The target was a bacterial Beta-Ig-H3/fasciclin protein: MATIIETIRNDARLNSLAVSLEKAGLAATLDGAGPYTLFAPDDTAYARMNFAEQLKDIPNLIETMNYHLVAEKLTAAQVSASDFISTENGKSLTVEHDEGEAVIDNAKIVSGDIECSNGIIHIIDNVFQPRLSGWYREDLS

The starting binder was a nanobody: QVQLVESGGGLVQVGGSLRLSCVVSGSVEVIAYEGWYRQAPGKRREMVADINYRGNTEYAGSVKGRFTISRDNAKKTSYLQMNNVKPEDTGVYYCRLLSYGRYWGQGTQVTVSS

Structure prediction before any mutation:
């Protein structure tokens, strides 16, 4: 029975995220009592816009990582049924549907409902950006 | 240890002005984000205004042009200047600080009366 942070540290897809969460000071939170939902961009998502470089600035990293963290347990079905999801950043993610598939800000779930002792992980295909949320979808469609 | 103390709330007439202050006490290693949120009874807490470490600001559409967020880094204080207030601005206003920890203030009531 692994916590969210233990699960991320042991997942070979999530190496960049593990480093980011440590540097943002979230490791203790994600090892704690929860419940949490973590939206987890994989290493492919990080590479798309070189997010390892973009997030080297600690204040930006803190703001961005907290935008991936939700202080309740939400299954993928519950996420899909939502219009908005409040994050620990303070801003909310917007959930829309594109041809029946849920799009959370700029990302889709690629591997959802990873159960942890203190919550749940959904692996996503893009990094959420709290200052740019929404506009990427318009540019890409 | 780290505490956020809001002040400046109270009663204000429609069309009036009010300035809220949020003082950070304690030792904070990094200030990544400061924000003001509000919650009316029966509604979700919503962002009103925020400012990040680079000084970039954002506003809710309902307050843009009427409210201004600012900060004084030397005093470790953020401000929300509320001008031309409307009845829908009534609620509890909270300040938010992101550092390595996540902090909320206790809240200050703003009541807009006719």
């Amino acid at each position: 029975m692994a916590t969210i942070i233990e699960t991320i540290r042991n997942d070979a897809r999530l190496n960049s995220l593990a480093v980011s969460l440590e540097k943002a000071g979230l490791a203790a939170t994600l090892d704690g009592a929860g419940p949490y939902t973590l939206f987890a961009p994989d290493d492919t998502a990080y590479a798309r816009m070189n997010f390892a470089e973009q997030l080297k600035d600690i204040p930006n990293l803190i703001e961005t990582m907290n935008y991936h963290l939700v202080a309740e347990k939400l299954t993928a079905a519950q996420v899909s049924a939502s219009d908005f999801i409040s994050t620990e950043n303070g801003k909310s993610l917007t959930v829309e549907h594109d041809e029946g598939e849920a799009v959370i800000d700029n990302a889709k779930i690629v591997s959802g409902d990873i159960e942890c002792s203190n919550g749940i992980i959904h692996i996503i295909d893009n990094v959420f950006q709290p200052r740019l949320s929404g506009w990427y979808r318009e540019d890409l469609s | 240890q780290v505490q956020l103390v809001e002040s400046g709330g109270g009663l204000v007439q429609v069309g009036g002005s009010l300035r809220l202050s949020c003082v950070v006490s304690g030792s904070v290693e990094v200030i990544a984000y400061e924000g003001w949120y509000r919650q009316a009874p029966g509604k979700r807490r919503e962002m009103v205004a925020d400012i990040n470490y680079r000084g970039n600001t954002e506003y809710a559409g309902s307050v843009k042009g009427r409210f201004t967020i600012s900060r004084d880094n030397a005093k470790k204080t953020s401000y929300l200047q509320m001008n031309n207030v409307k009845p829908e601005d009534t609620g509890v206003y909270y300040c938010r600080l992101l550092s390595y920890g996540r902090y909320w203030g206790q809240g200050t009531q703003v009541t807009v009366s006719s």

The site mixed charged and greasy surfaces. The binder's CDR1 and CDR3 loops covered a nonpolar patch around target Ile58, Pro59 and Ile62, while CDR2 paired with target Asp57, Lys91 and Arg131. CDR3 also reached the target loop holding Glu88 and Asn89.

Residues are numbered sequentially along each chain, not by an antibody scheme. Every structure and binding outcome here came from computation, not measurement.

## Glu58Tyr

Introduced into the binder's CDR2, Glu58Tyr gave a predicted affinity far below that of the starting design, the first baseline. Glutamate had formed salt bridges with target Lys91 and Arg131. Tyrosine only leaned on Lys91, and the binder shifted, suggesting that this basic pair needed an acidic partner.

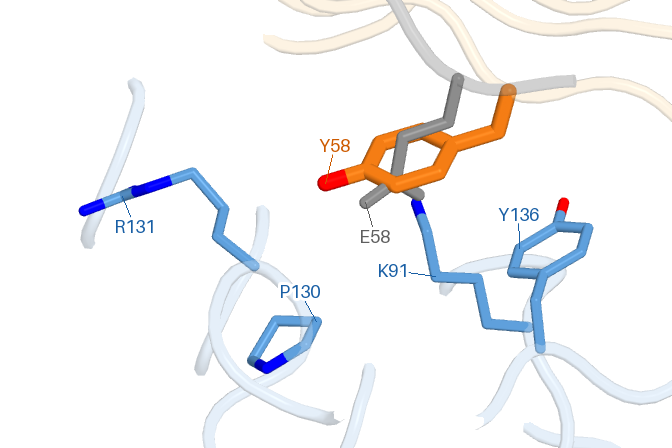
Glu58Tyr, with the old side chain in gray, the new one in orange, and target Lys91, Pro130, Arg131 and Tyr136 in blue. Here and below, any dashes link polar atoms that lie close in one sampled model; only those that persist from model to model count as bonds in the text.

## Val30Lys

By the model's reckoning, the Val30Lys mutant was a weaker binder than the baseline. This CDR1 residue traded contact with target Pro59 for Ile58. Other binder residues gained hydrogen bonds, but a charged side chain probably suited the nonpolar patch poorly.

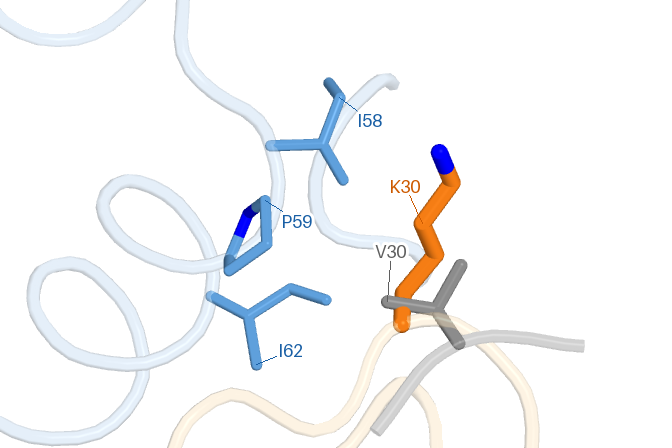
Val30Lys beside target Ile58, Pro59 and Ile62.

## Ile51Asp

For Ile51Asp, predicted binding held steady, and the swap was not kept. Both side chains only grazed target Arg131, so the new CDR2 acid found no salt bridge. Elsewhere, binder Tyr33 and Asn56 gained contacts while Tyr53 lost some.

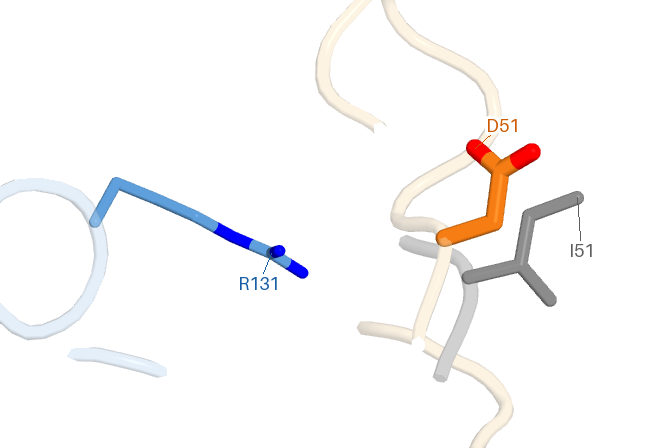
Ile51Asp near target Arg131.

## Tyr33Phe

Placed in CDR1, Tyr33Phe reduced the computed affinity. The ring still lay against target Glu63 and now touched Asn89 too. The missing hydroxyl may have mattered in these polar surroundings, though the contacts did not explain the drop.

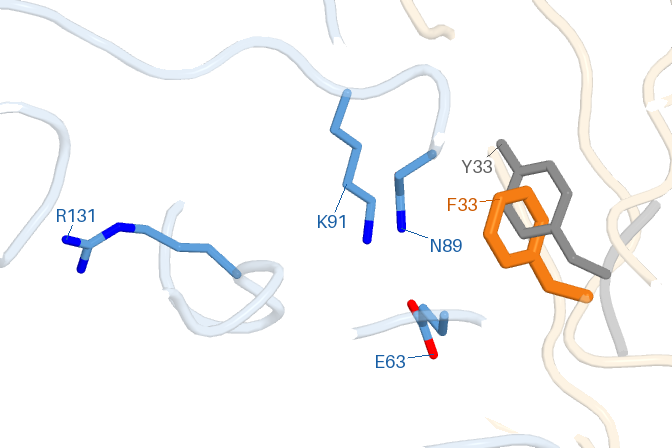
Tyr33Phe among target Glu63, Asn89, Lys91 and Arg131.

## Arg102Val

The model rated Arg102Val a far weaker binder than the baseline. The CDR3 arginine had made a salt bridge to target Glu88, hydrogen-bonded to Thr29 and rested against Asn66. Valine held no lasting contact and the binder moved, suggesting that this design leaned on the arginine for its position.

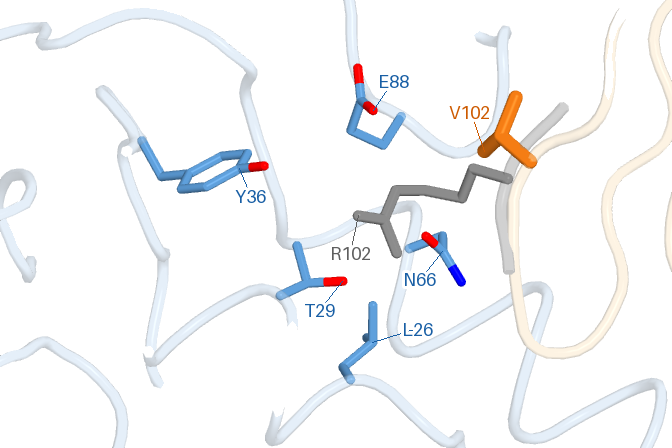
Arg102Val with target Thr29, Asn66 and Glu88.

## Tyr33Asp

For Tyr33Asp, predicted binding was much lower. The model could not place this mutant reliably, so its contacts were unknown. Tyrosine had sat against target Glu63, making repulsion between two acids a plausible cause.

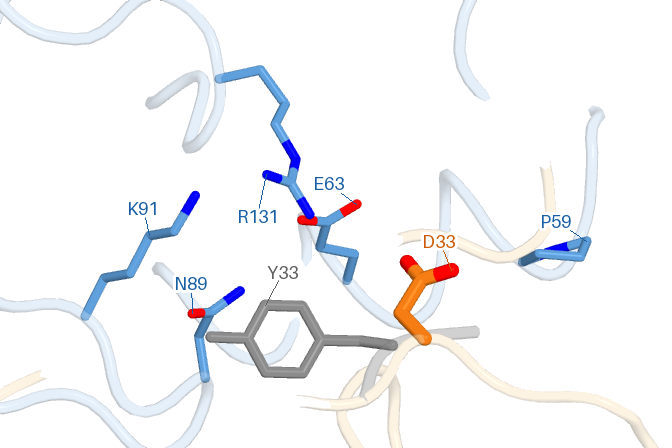
Tyr33Asp overlaid on the earlier design's pose, near target Glu63 and Asn89.

## Glu58Asp

Introduced into the binder, Glu58Asp improved the predicted affinity, and this mutant became the baseline. Aspartate kept the salt bridge to target Lys91 but gave up the one to Arg131. The shorter acid may have fitted more comfortably, although the contacts alone did not account for the gain.

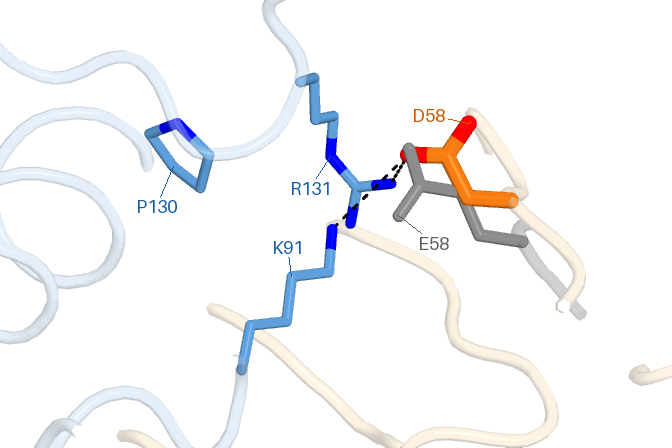
Glu58Asp beside target Lys91, Pro130 and Arg131.

## Asp50Leu and Arg96Lys

As modelled, the mutant combining Asp50Leu and Arg96Lys bound more weakly than the baseline. In CDR2, leucine replaced salt bridges to target Lys91 and Arg131 with a contact to Gly90. In CDR3, lysine kept a hydrogen bond to the target backbone at Glu88 but lost the one at Asn89. Either swap could have been responsible.

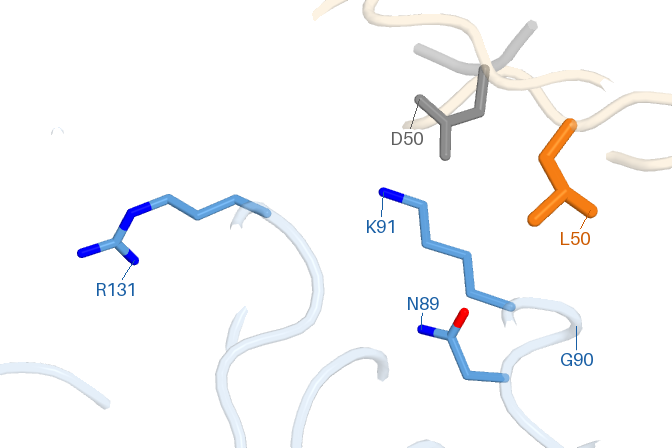
Asp50Leu with target Asn89, Gly90, Lys91 and Arg131.

## Arg102Ser

For Arg102Ser, computed binding fell sharply. Serine kept none of arginine's contacts with target Thr29, Asn66 and Glu88, and the binder shifted, as it had with valine. This baseline, too, apparently depended on the arginine.

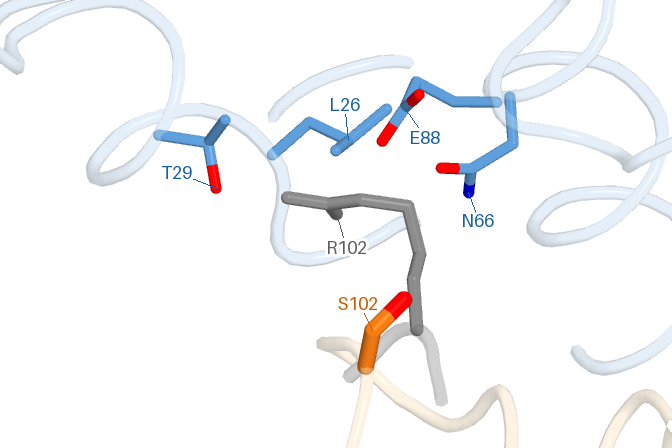
Arg102Ser near target Leu26, Thr29, Asn66 and Glu88.

## Tyr33Phe alongside Asp58

Added to the binder carrying Asp58, Tyr33Phe again compromised the predicted affinity. Phenylalanine kept target Glu63 and picked up Asn89, while binder Leu98 let go of that asparagine and binder Tyr37 lost a hydrogen bond to the backbone of target Lys91. A purely nonpolar ring seemed a poor match here.

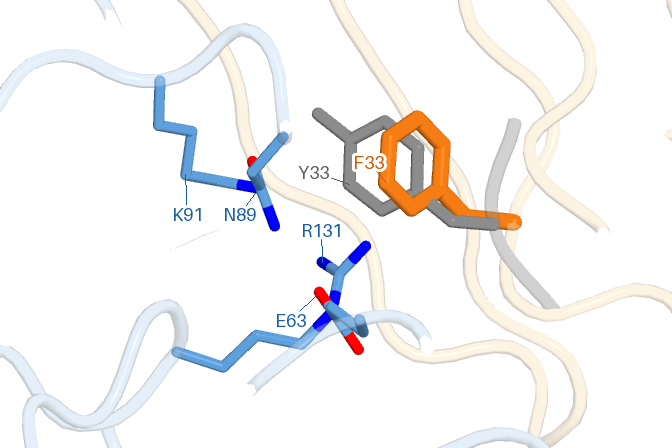
Tyr33Phe with target Glu63, Asn89, Lys91 and Arg131.

## Asn52Lys

By the model's estimate, Asn52Lys made a far weaker binder than the baseline. The CDR2 asparagine had only brushed target Glu63 and Arg131. Lysine gained a salt bridge to Glu63 but brought positive charge close to target Lys91, which lost its bridge to binder Asp50. That disruption probably outweighed the new pairing.

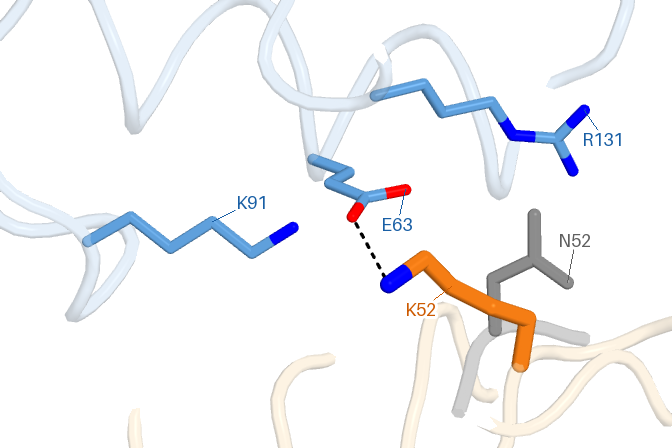
Asn52Lys among target Glu63, Lys91 and Arg131.

## Tyr33Thr and Asn56Ile

For Tyr33Thr together with Asn56Ile, predicted binding was higher, and both swaps joined the baseline. Threonine touched target Glu63 more lightly than tyrosine had, while CDR2 position 56 still only skimmed target Arg131. Binder Val30 gained contacts with target Ile58 and Ile62, so the pair may have helped CDR1 settle onto the nonpolar patch. Neither swap could be credited alone.

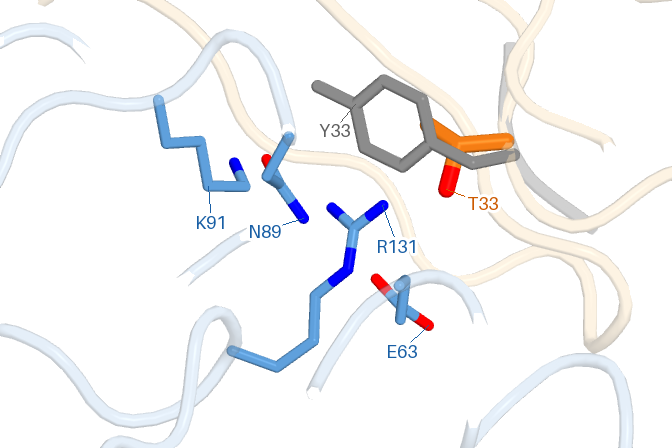
Tyr33Thr near target Glu63, Asn89, Lys91 and Arg131.

## Arg102Ser alongside Thr33 and Ile56

Introduced into this baseline, Arg102Ser improved the computed affinity and was carried forward. Arginine's salt bridge to target Glu88 and hydrogen bonds to Thr29 and Asn66 vanished with nothing in their place, so the contacts did not explain the gain. This time, however, the binder stayed put. With Thr33 and Ile56 present, it apparently no longer needed that anchor.

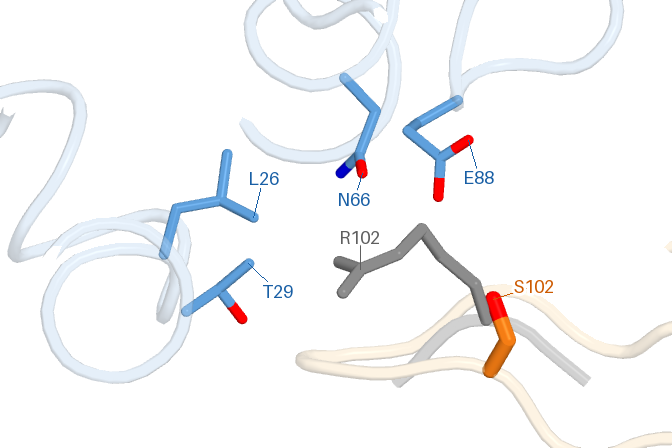
Arg102Ser beside target Thr29, Asn66 and Glu88.

## Thr33Tyr and Asp58Glu

The model judged the double reversion, Thr33Tyr with Asp58Glu, a far weaker binder than the baseline. Tyrosine engaged target Asn89 instead of Glu63, and glutamate bridged to target Lys91 but no longer to Arg131. Binder Asp50 also lost its bridge to Lys91, suggesting that the charged network had loosened.

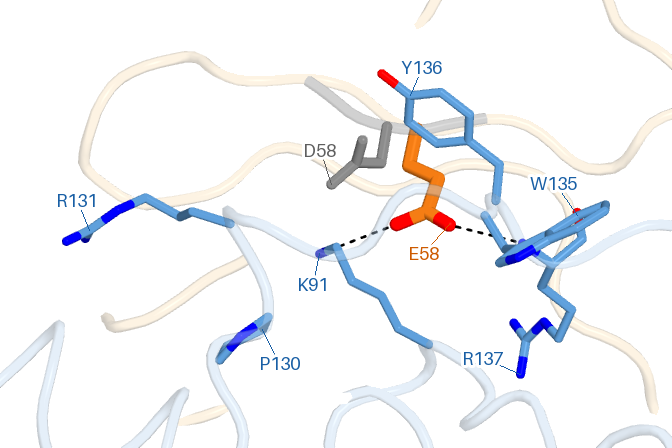
Asp58Glu with target Lys91, Arg131, Trp135 and Tyr136.

## Tyr59Phe

For Tyr59Phe, predicted binding was about level, and the baseline stood. Either ring at this CDR2 position made only glancing contact with target Tyr136, so the hydroxyl probably had little to contribute.

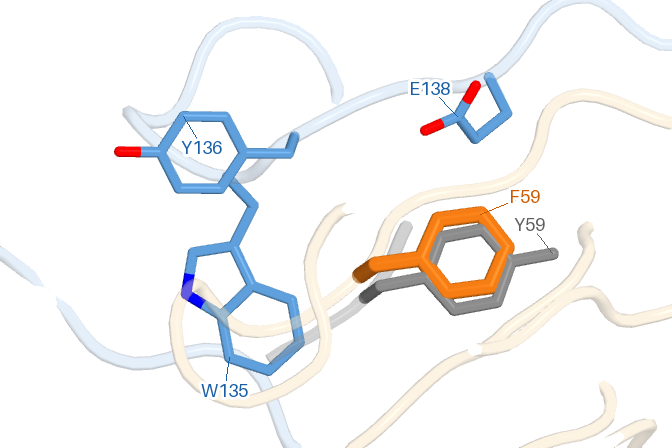
Tyr59Phe near target Trp135, Tyr136 and Glu138.

## Asp58Glu

On its own, Asp58Glu lowered the modelled affinity. The longer acid kept target Lys91 but lost the salt bridge to Arg131, which also slipped away from binder Asn52. The drop was smaller than for the double reversion, implying that Thr33Tyr had added to that loss.

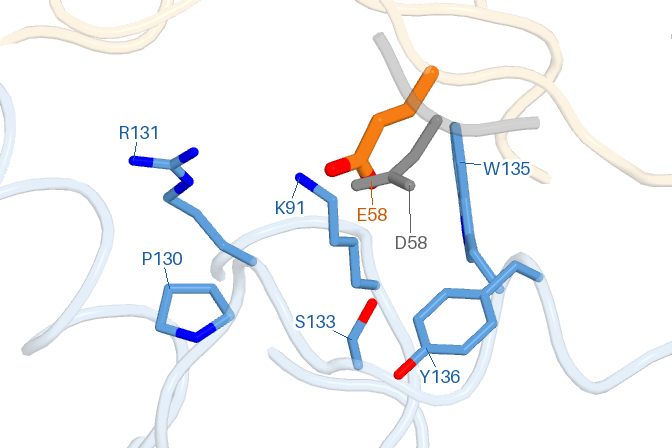
Asp58Glu beside target Lys91, Pro130 and Arg131.

## Tyr53Met

By the model's reckoning, Tyr53Met was about as good a binder as the baseline, and it was not adopted. The CDR2 tyrosine had hydrogen-bonded to target Asp57 and lain against Pro59 and Asn60. Methionine kept only Pro59, suggesting that the other contacts were dispensable.

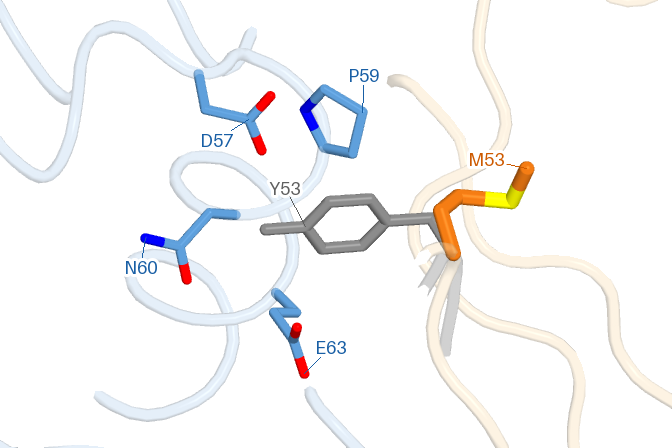
Tyr53Met with target Asp57, Pro59, Asn60 and Glu63.

## The resulting design

The best design carried Tyr33Thr, Asn56Ile, Glu58Asp and Arg102Ser, and was predicted to bind far better than the start: QVQLVESGGGLVQVGGSLRLSCVVSGSVEVIATEGWYRQAPGKRREMVADINYRGITDYAGSVKGRFTISRDNAKKTSYLQMNNVKPEDTGVYYCRLLSYGSYWGQGTQVTVSS

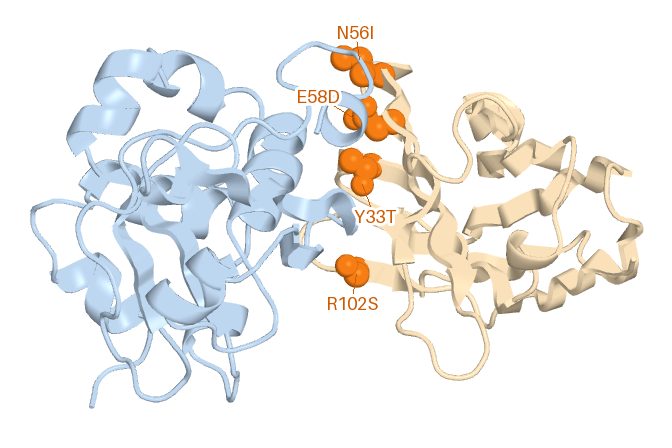
The whole final complex, with the target in pale blue, the binder in pale orange and the changed side chains as orange spheres.

## What this target wants

The predictions favored acids at binder positions 50 and 58, facing target Lys91 and Arg131. At 58, aspartate beat glutamate in both directions of the swap. They also favored a nonpolar cover for the target patch around Ile58, Pro59 and Ile62, supplied by binder Val30, Ala32, Leu98 and Tyr100. In the final model, binder Arg96 held the target backbone at Glu88 and Asn89, and binder Arg54 paired with target Asp57.

Small, polar threonine was preferred at binder position 33, in company with Ile56. Serine at 102 helped only once those two were present, so a swap that hurts in one background can be worth retesting in another. Positions 51, 53 and 59 tolerated the swaps tried.

The predictions argued against lysine at binder position 30 or 52, aspartate or phenylalanine at 33, and tyrosine at 58. A new salt bridge was no guarantee of a gain, particularly when it put a positive charge beside target Lys91.